Q: The target is an RNA-binding S4 domain-containing protein from Hyphomicrobiales: MNSGENRQRLDKWLWHARIIKTRTGAAQFIIQGHVRVNSKRVEQSAKPVGAGDVLTIAFHNRVVVLEVLACADRRGPYAEATKLYRLIEGRLGPSLETPESPD

The starting nanobody, numbered sequentially, is: EVQLVESGGGLVQPGGSLRLSCAASDYTSSIFGMGWYRQAPGKGREFVAAISRRGNTAYADSVKGRFTISRDNSKNTVYLQMNSLRAEDTAVYYCAAYSWDRGFKTYWGQGTQVTVSS

Predicted starting complex, target first:
């Protein structure tokens, strides 16, 4: 597992780690206030994150907590992506985001 | 309850410009950001641009470099400056406000029509 950077933009990291399907979708999710880094809600999609940071991600029907383990230099296959984090709470599934849907 | 009022839509020729406005009423302290979405006939609602409370922005790839989201000093009004308009930008444009008062909610305006004649 190769890390291309010590820290990486939050929107890029979420996309590389396959947490969110597109980089634009990740940026939208962050601007909407769905993501906390180390318990603080983040508004900057460019917020740098790296190993040891804890992300709290509020999807429309569940909350996921994960620890960043590494930053990748590309959006690789699922097997590489899952090595970039440790899941602390909740679960990840096929429907990871719906940024424009009303409840 | 947040009420959103859009304005500025209309008919424009390709290459032209429009400026959309959206005024949010009532509960500005609970709003974490605002954005614009669009929906063309027969298609789903598509993200266009968003701006956070502190002014951080995000854009859909299809509009980067042509559209600019901004807001006024009161933070109650958001604007979408649309330049170099194309036929594929024809849609109903919806303003959205993002709130985290008791969980995440999106408030929607009624929409304003933008038509780019081809």

A: Every structure here, and every gain, loss or tie, is computed rather than measured.

Q: The first mutant is Phe32→Ile/Ala50→Gln/Arg54→Pro. CDR1's Phe32 grazes target Ile31 and Arg41. In CDR2, Ala50 rests on target Ile31, and Arg54 meets target Glu43 with a backbone hydrogen bond. What happens?

A: Computed binding goes down sharply, with no reliable pose. Proline lacks a backbone NH and glutamine may crowd target Ile31, but neither is tested alone.

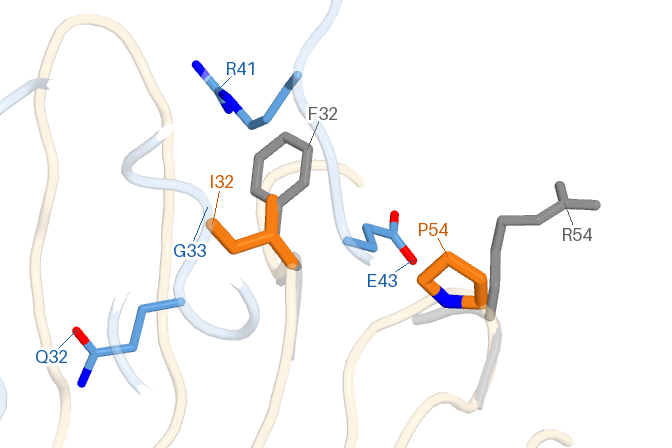
Phe32→Ile/Arg54→Pro overlaid on the earlier pose near target Gln32, Arg41 and Glu43, with old side chains gray, new ones orange and target residues blue. Dashes in these pictures mark polar contacts in a single prediction; the text counts only contacts that most of the models share.

Q: And Phe32→Asn/Ser52→Asn/Ala58→Val? In CDR2, Ser52 touches target Ile31 and hydrogen-bonds to Glu43, while Ala58 lies against target Ala27.

A: This is predicted to bind better and becomes the working design. Asn52 hydrogen-bonds to the backbone of target Ile31 and Glu43, Val58 covers target Ala27, Gln28 and Ile31, and Asn32 makes no lasting contact. Binder Tyr98 gains a bond to target Ile31's backbone, while binder Tyr37 and Arg54 lose bonds. The amide's backbone bonds and valine's larger nonpolar surface may both contribute.

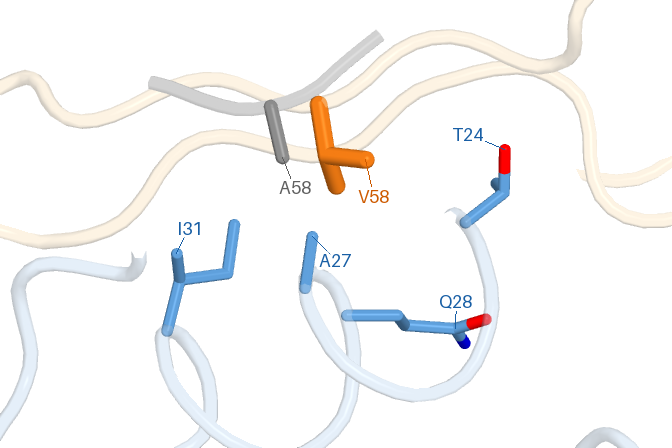
Ala58→Val beside target Ala27, Gln28 and Ile31.

Q: Asn52→Ser/Val58→Ala/Gly103→Pro reverses two of those mutations and alters a CDR3 glycine with no steady target contact. How does it fare?

A: It is expected to hurt badly, leaving the placement uncertain. Surrendering the new contacts may matter, as may stiffening CDR3 with proline.

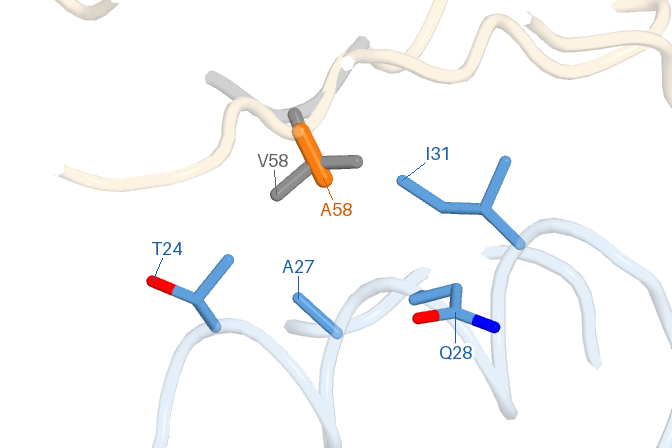
Val58→Ala beside target Ala27, Gln28 and Ile31.

Q: What about Ile51→Tyr/Tyr98→Gln/Trp100→Gly? CDR2's Ile51 skims target Ile31. In CDR3, Tyr98 also leans on target Gln32, and Trp100 bonds to Gln32's backbone while covering target Gly33, His34 and Arg41.

A: Predicted binding is far worse, without a dependable pose. Removing both aromatic rings probably strips away packing surface, though Tyr51 could also interfere.

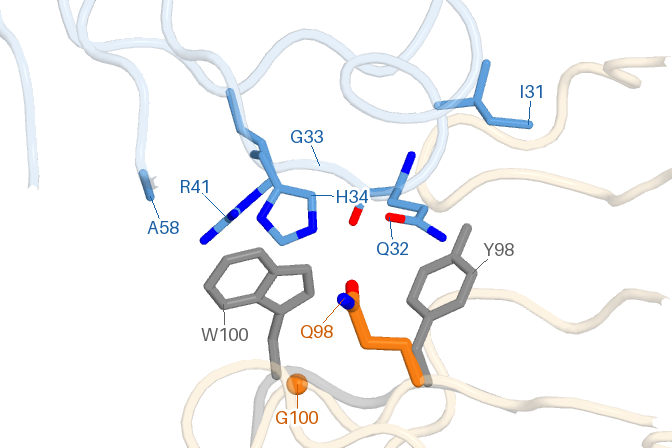
Tyr98→Gln/Trp100→Gly overlaid on the earlier pose near target Gln32, Gly33, His34 and Arg41.

Q: Next is Arg54→Lys/Asn56→Val/Val58→Pro, all in CDR2. Arg54 now only brushes target Glu43 and Gln44, Asn56 touches target Ile31 and Gln44, and Val58 covers the target helix around Ala27.

A: Computed binding falls steeply, and no clear pose emerges. Proline may distort the binder's strand, but its effect cannot be separated from the others.

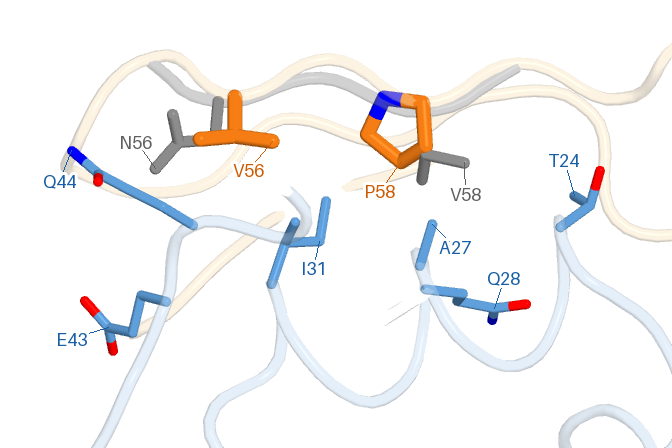
Val58→Pro/Asn56→Val overlaid on the earlier pose near target Ala27, Ile31 and Gln44.

Q: What does Asn56→Glu do alone, at that spot against target Ile31 and Gln44?

A: It is predicted to bind worse. Glu56 keeps those neighbours, but binder Tyr98 and Trp100 lose their bonds to the target backbone and find other contacts. A negative charge near target Glu43 may be unfavorable.

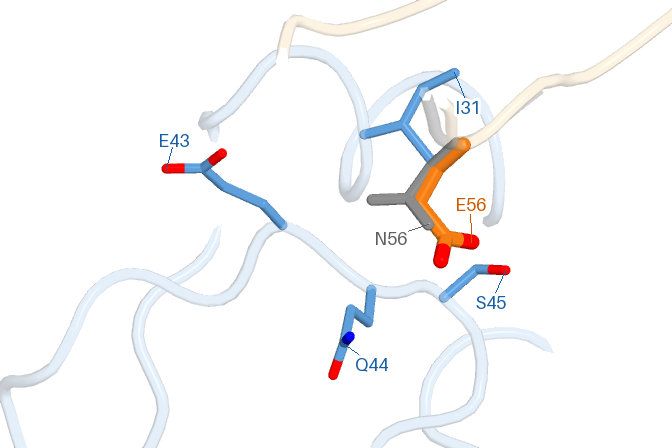
Asn56→Glu beside target Ile31, Glu43 and Gln44.

Q: Asn56→Ser/Tyr98→Glu/Phe104→Ile changes that asparagine, the tyrosine on target Gln32, and a CDR3 phenylalanine against target Gln32 and His34. The result?

A: A large drop in computed binding, with no trustworthy pose. Losing the rings around target Gln32 is a plausible cause.

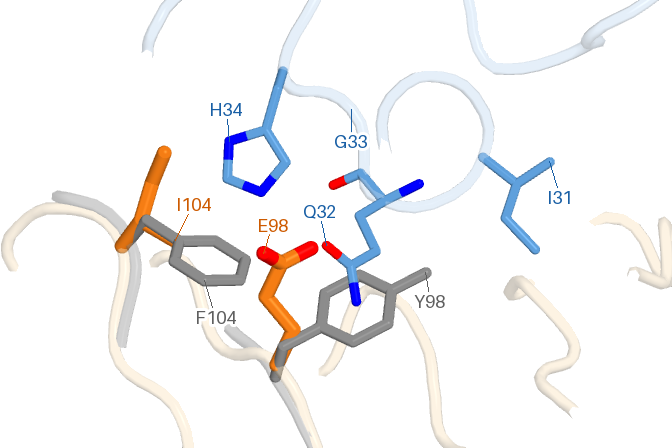
Tyr98→Glu/Phe104→Ile overlaid on the earlier pose near target Gln32 and His34.

Q: And Ile51→Val, where the isoleucine hardly reaches target Ile31?

A: That is expected to hurt greatly. Val51 still skims target Ile31, and CDR3's contacts shift much as with Asn56→Glu. This doesn't explain so large a loss; perhaps isoleucine supports CDR2 from within.

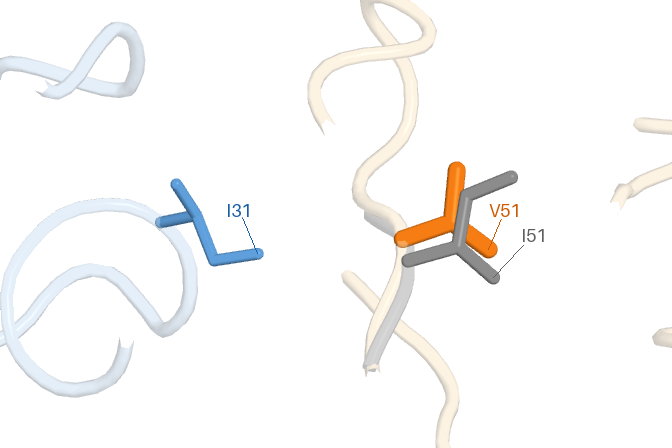
Ile51→Val beside target Ile31.

Q: Asn52→Leu replaces the residue bonded to the backbone of target Ile31 and Glu43. What follows?

A: Computed binding plunges, and the pose becomes unreliable. Leucine is similar in size, but its side chain cannot hydrogen-bond, which suggests this site needs a polar group.

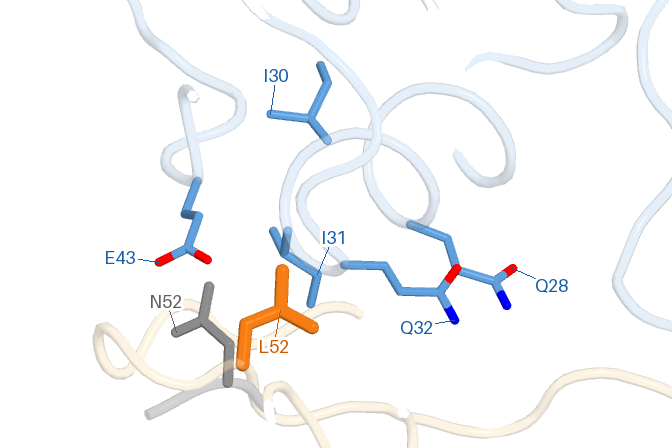
Asn52→Leu overlaid on the earlier pose near target Ile31 and Glu43.

Q: How about Asn56→Lys/Tyr59→Phe/Tyr98→Glu? Asn56 meets target Ile31 and Gln44, CDR2's Tyr59 grazes target Thr24, and Tyr98 sits on target Gln32.

A: It is predicted to bind much worse, with no settled pose. Both mutants carrying Glu98 fare poorly, hinting that a carboxylate cannot replace the ring, though each has other mutations.

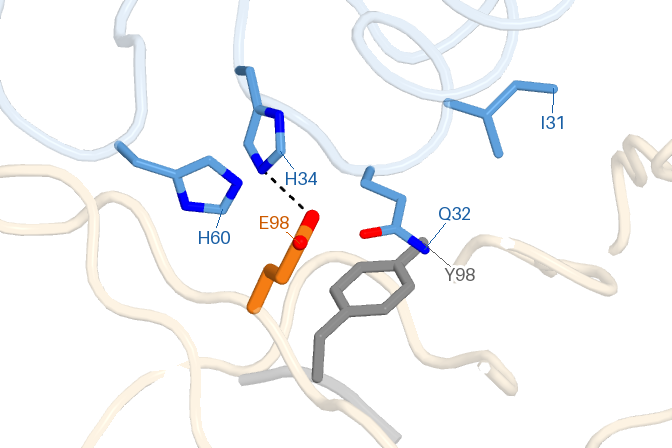
Tyr98→Glu beside target Ile31, Gln32 and His34.

Q: Ile51→Leu/Asn56→Asp/Val58→Leu changes three CDR2 residues bordering target Ile31. What is the prediction?

A: Binding is expected to suffer heavily, and no convincing pose appears. Aspartate brings negative charge near target Glu43, and the leucines change the branching, so several causes are possible.

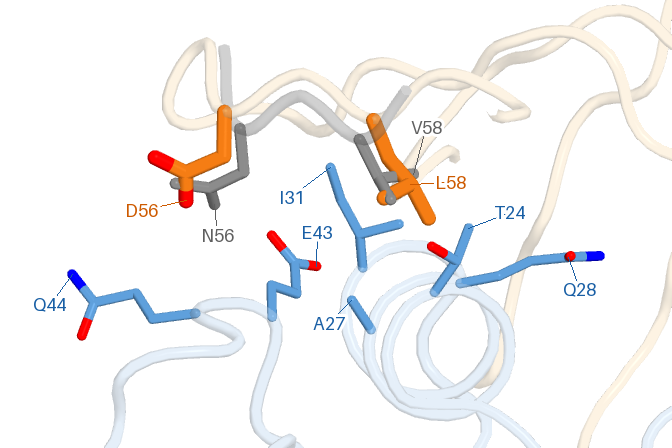
Val58→Leu/Asn56→Asp beside target Ala27, Ile31, Glu43 and Gln44.

Q: And Tyr98→Pro/Trp100→Phe/Asp101→Gly in CDR3? The aromatics hold the target stretch from Ile31 to His34, while Asp101 has no stable contact.

A: Computed binding goes far down. The pose shifts, with Pro98 on target Gln32 and His34, Phe100 only on target Arg41, and Gly101 free. Binder Phe104 leaves target Gln32 for target Ala58. Losing the side-chain bonds to the target backbone may let the loop slide.

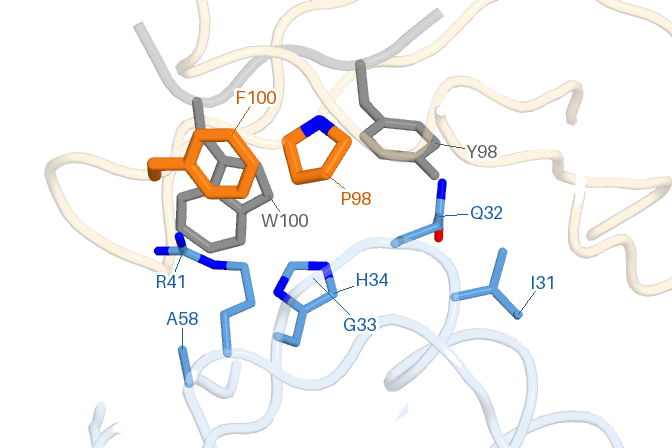
Trp100→Phe/Tyr98→Pro beside target Gln32, His34 and Arg41.

Q: What of Ala50→Val, where the alanine now barely reaches target Ile31?

A: It is expected to hurt. Val50 does pack against target Ile31, but binder Tyr98 and Trp100 lose their bonds to the target backbone. The added bulk may nudge the partners out of alignment.

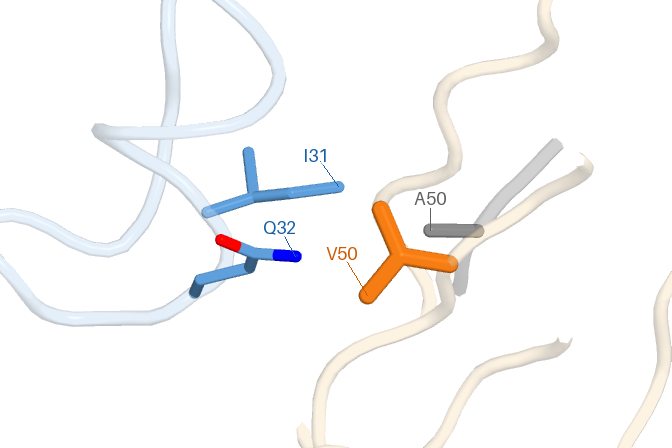
Ala50→Val beside target Ile31 and Gln32.

Q: Trp100→Gln changes only the residue bonded to target Gln32's backbone and covering Gly33, His34 and Arg41. How does it do?

A: Predicted binding is much worse, with no credible pose. Glutamine can donate hydrogen bonds, so the missing rigid ring is the likelier problem.

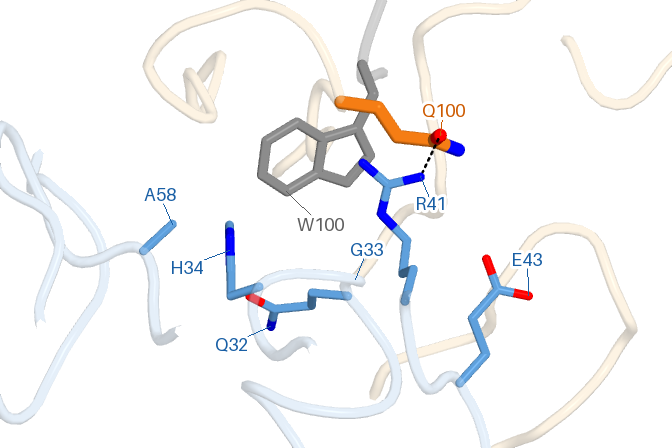
Trp100→Gln beside target Gln32, Gly33, His34 and Arg41.

Q: Next is Arg54→Ile/Tyr59→Thr/Tyr98→Trp. Arg54 brushes target Glu43 and Gln44, Tyr59 grazes target Thr24, and Tyr98 meets target Ile31 and Gln32.

A: Computed binding goes up, making this the working design. Ile54 packs against target Glu43 and Gln44, Thr59 stays peripheral, and Trp98 lies on target Gln32. Framework Asp61 and Lys64 gain hydrogen bonds to target Thr24. Better packing may contribute, though no mutation is isolated. Binder Trp100 loses its bond to the target backbone here too, so that loss alone cannot explain the earlier declines.

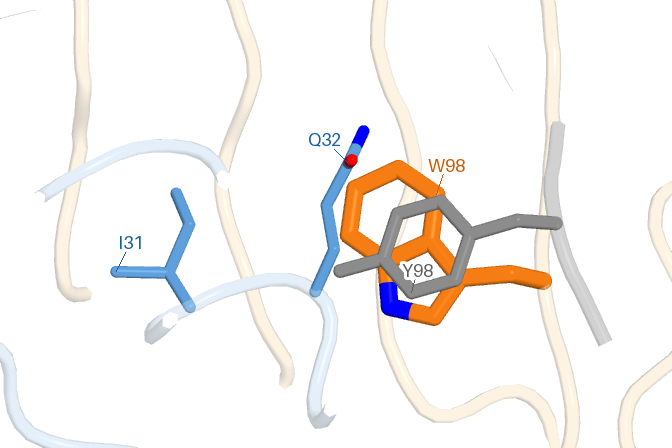
Tyr98→Trp beside target Ile31 and Gln32.

Q: And Asn52→His/Asn56→Leu/Phe104→Tyr? Asn52 now touches target Ile31 and bonds to Glu43's backbone, Asn56 meets target Gln44, and Phe104 rests on target His34.

A: It is predicted to bind far worse, and its position is unresolved. Histidine may not reproduce asparagine's bonding geometry, but the other mutations could be responsible.

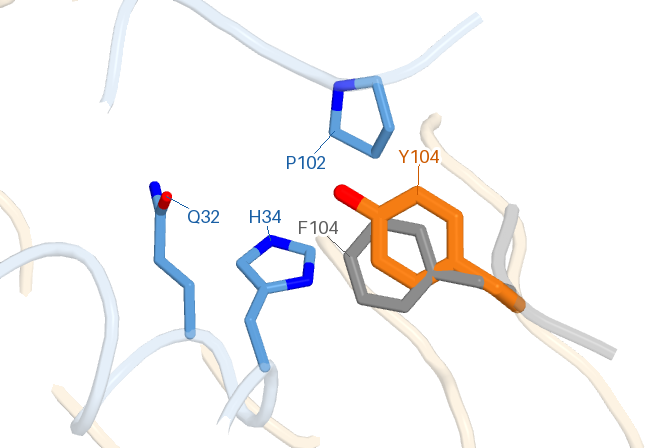
Phe104→Tyr overlaid on the earlier pose near target Gln32 and His34.

Q: What about Trp100→His? The tryptophan now lies against target Gln32, Gly33, Arg41 and Glu43.

A: That is expected to help, and it is kept. His100 restores the bond to target Gln32's backbone, packs on target Gly33 and Arg41, and also hydrogen-bonds to Arg41. Imidazole can both donate and accept while offering the flat ring glutamine lacks, which probably suits this polar site.

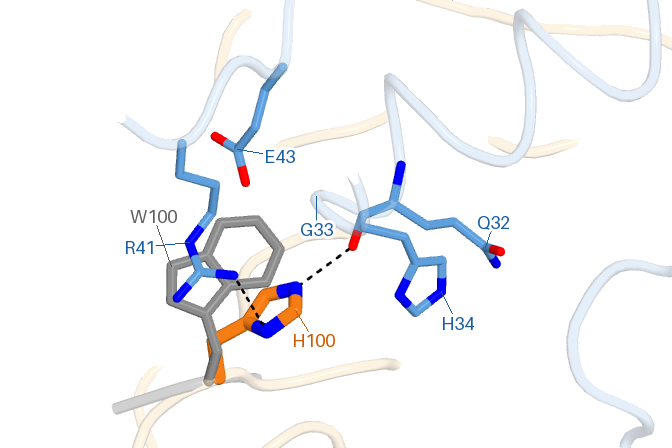
Trp100→His beside target Gln32, Gly33 and Arg41.

Q: Which design is best overall?

A: That last mutant, predicted to bind far better than the start, with a confident modelled interface. It carries Phe32→Asn/Ser52→Asn/Arg54→Ile/Ala58→Val/Tyr59→Thr/Tyr98→Trp/Trp100→His: EVQLVESGGGLVQPGGSLRLSCAASDYTSSINGMGWYRQAPGKGREFVAAINRIGNTVTADSVKGRFTISRDNSKNTVYLQMNSLRAEDTAVYYCAAWSHDRGFKTYWGQGTQVTVSS

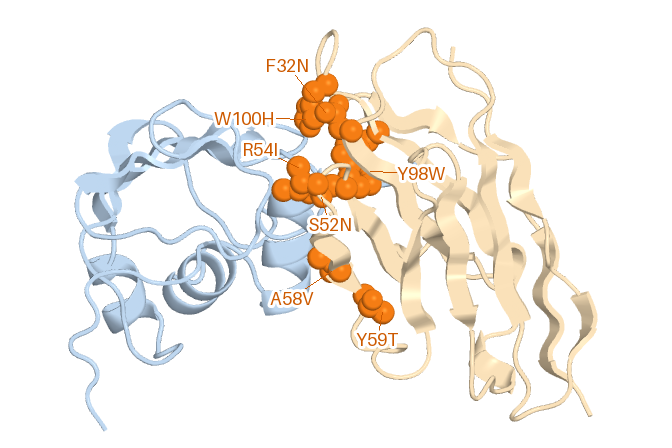
The final complex, with the target pale blue, the binder pale orange and side chains that differ from the start as orange spheres.

Q: What does this target want from a binder?

A: The predictions favor CDR2 wrapped around target Ile31. That means an amide at binder 52 for the backbone of target Ile31 and Glu43, neutral Asn56 reaching target Ser45's backbone, and compact nonpolar residues at 54, against target Glu43 and Gln44, and 58, against the target helix.

In CDR3 they favor rings: Trp98 on target Gln32, a polar His100 bridging target Gln32 and Arg41, and Phe104 on target His34. The framework adds Phe47 on target Gln28, Asp61 at target Thr24, and Tyr37, Arg45 and Trp108 around target Pro102.

Single mutations argue against enlarging binder Ala50, shortening Ile51, making 52 nonpolar, placing an acid at 56 or removing the ring at 100. Prolines and Glu98 also look unfavorable, though they appear only alongside other mutations.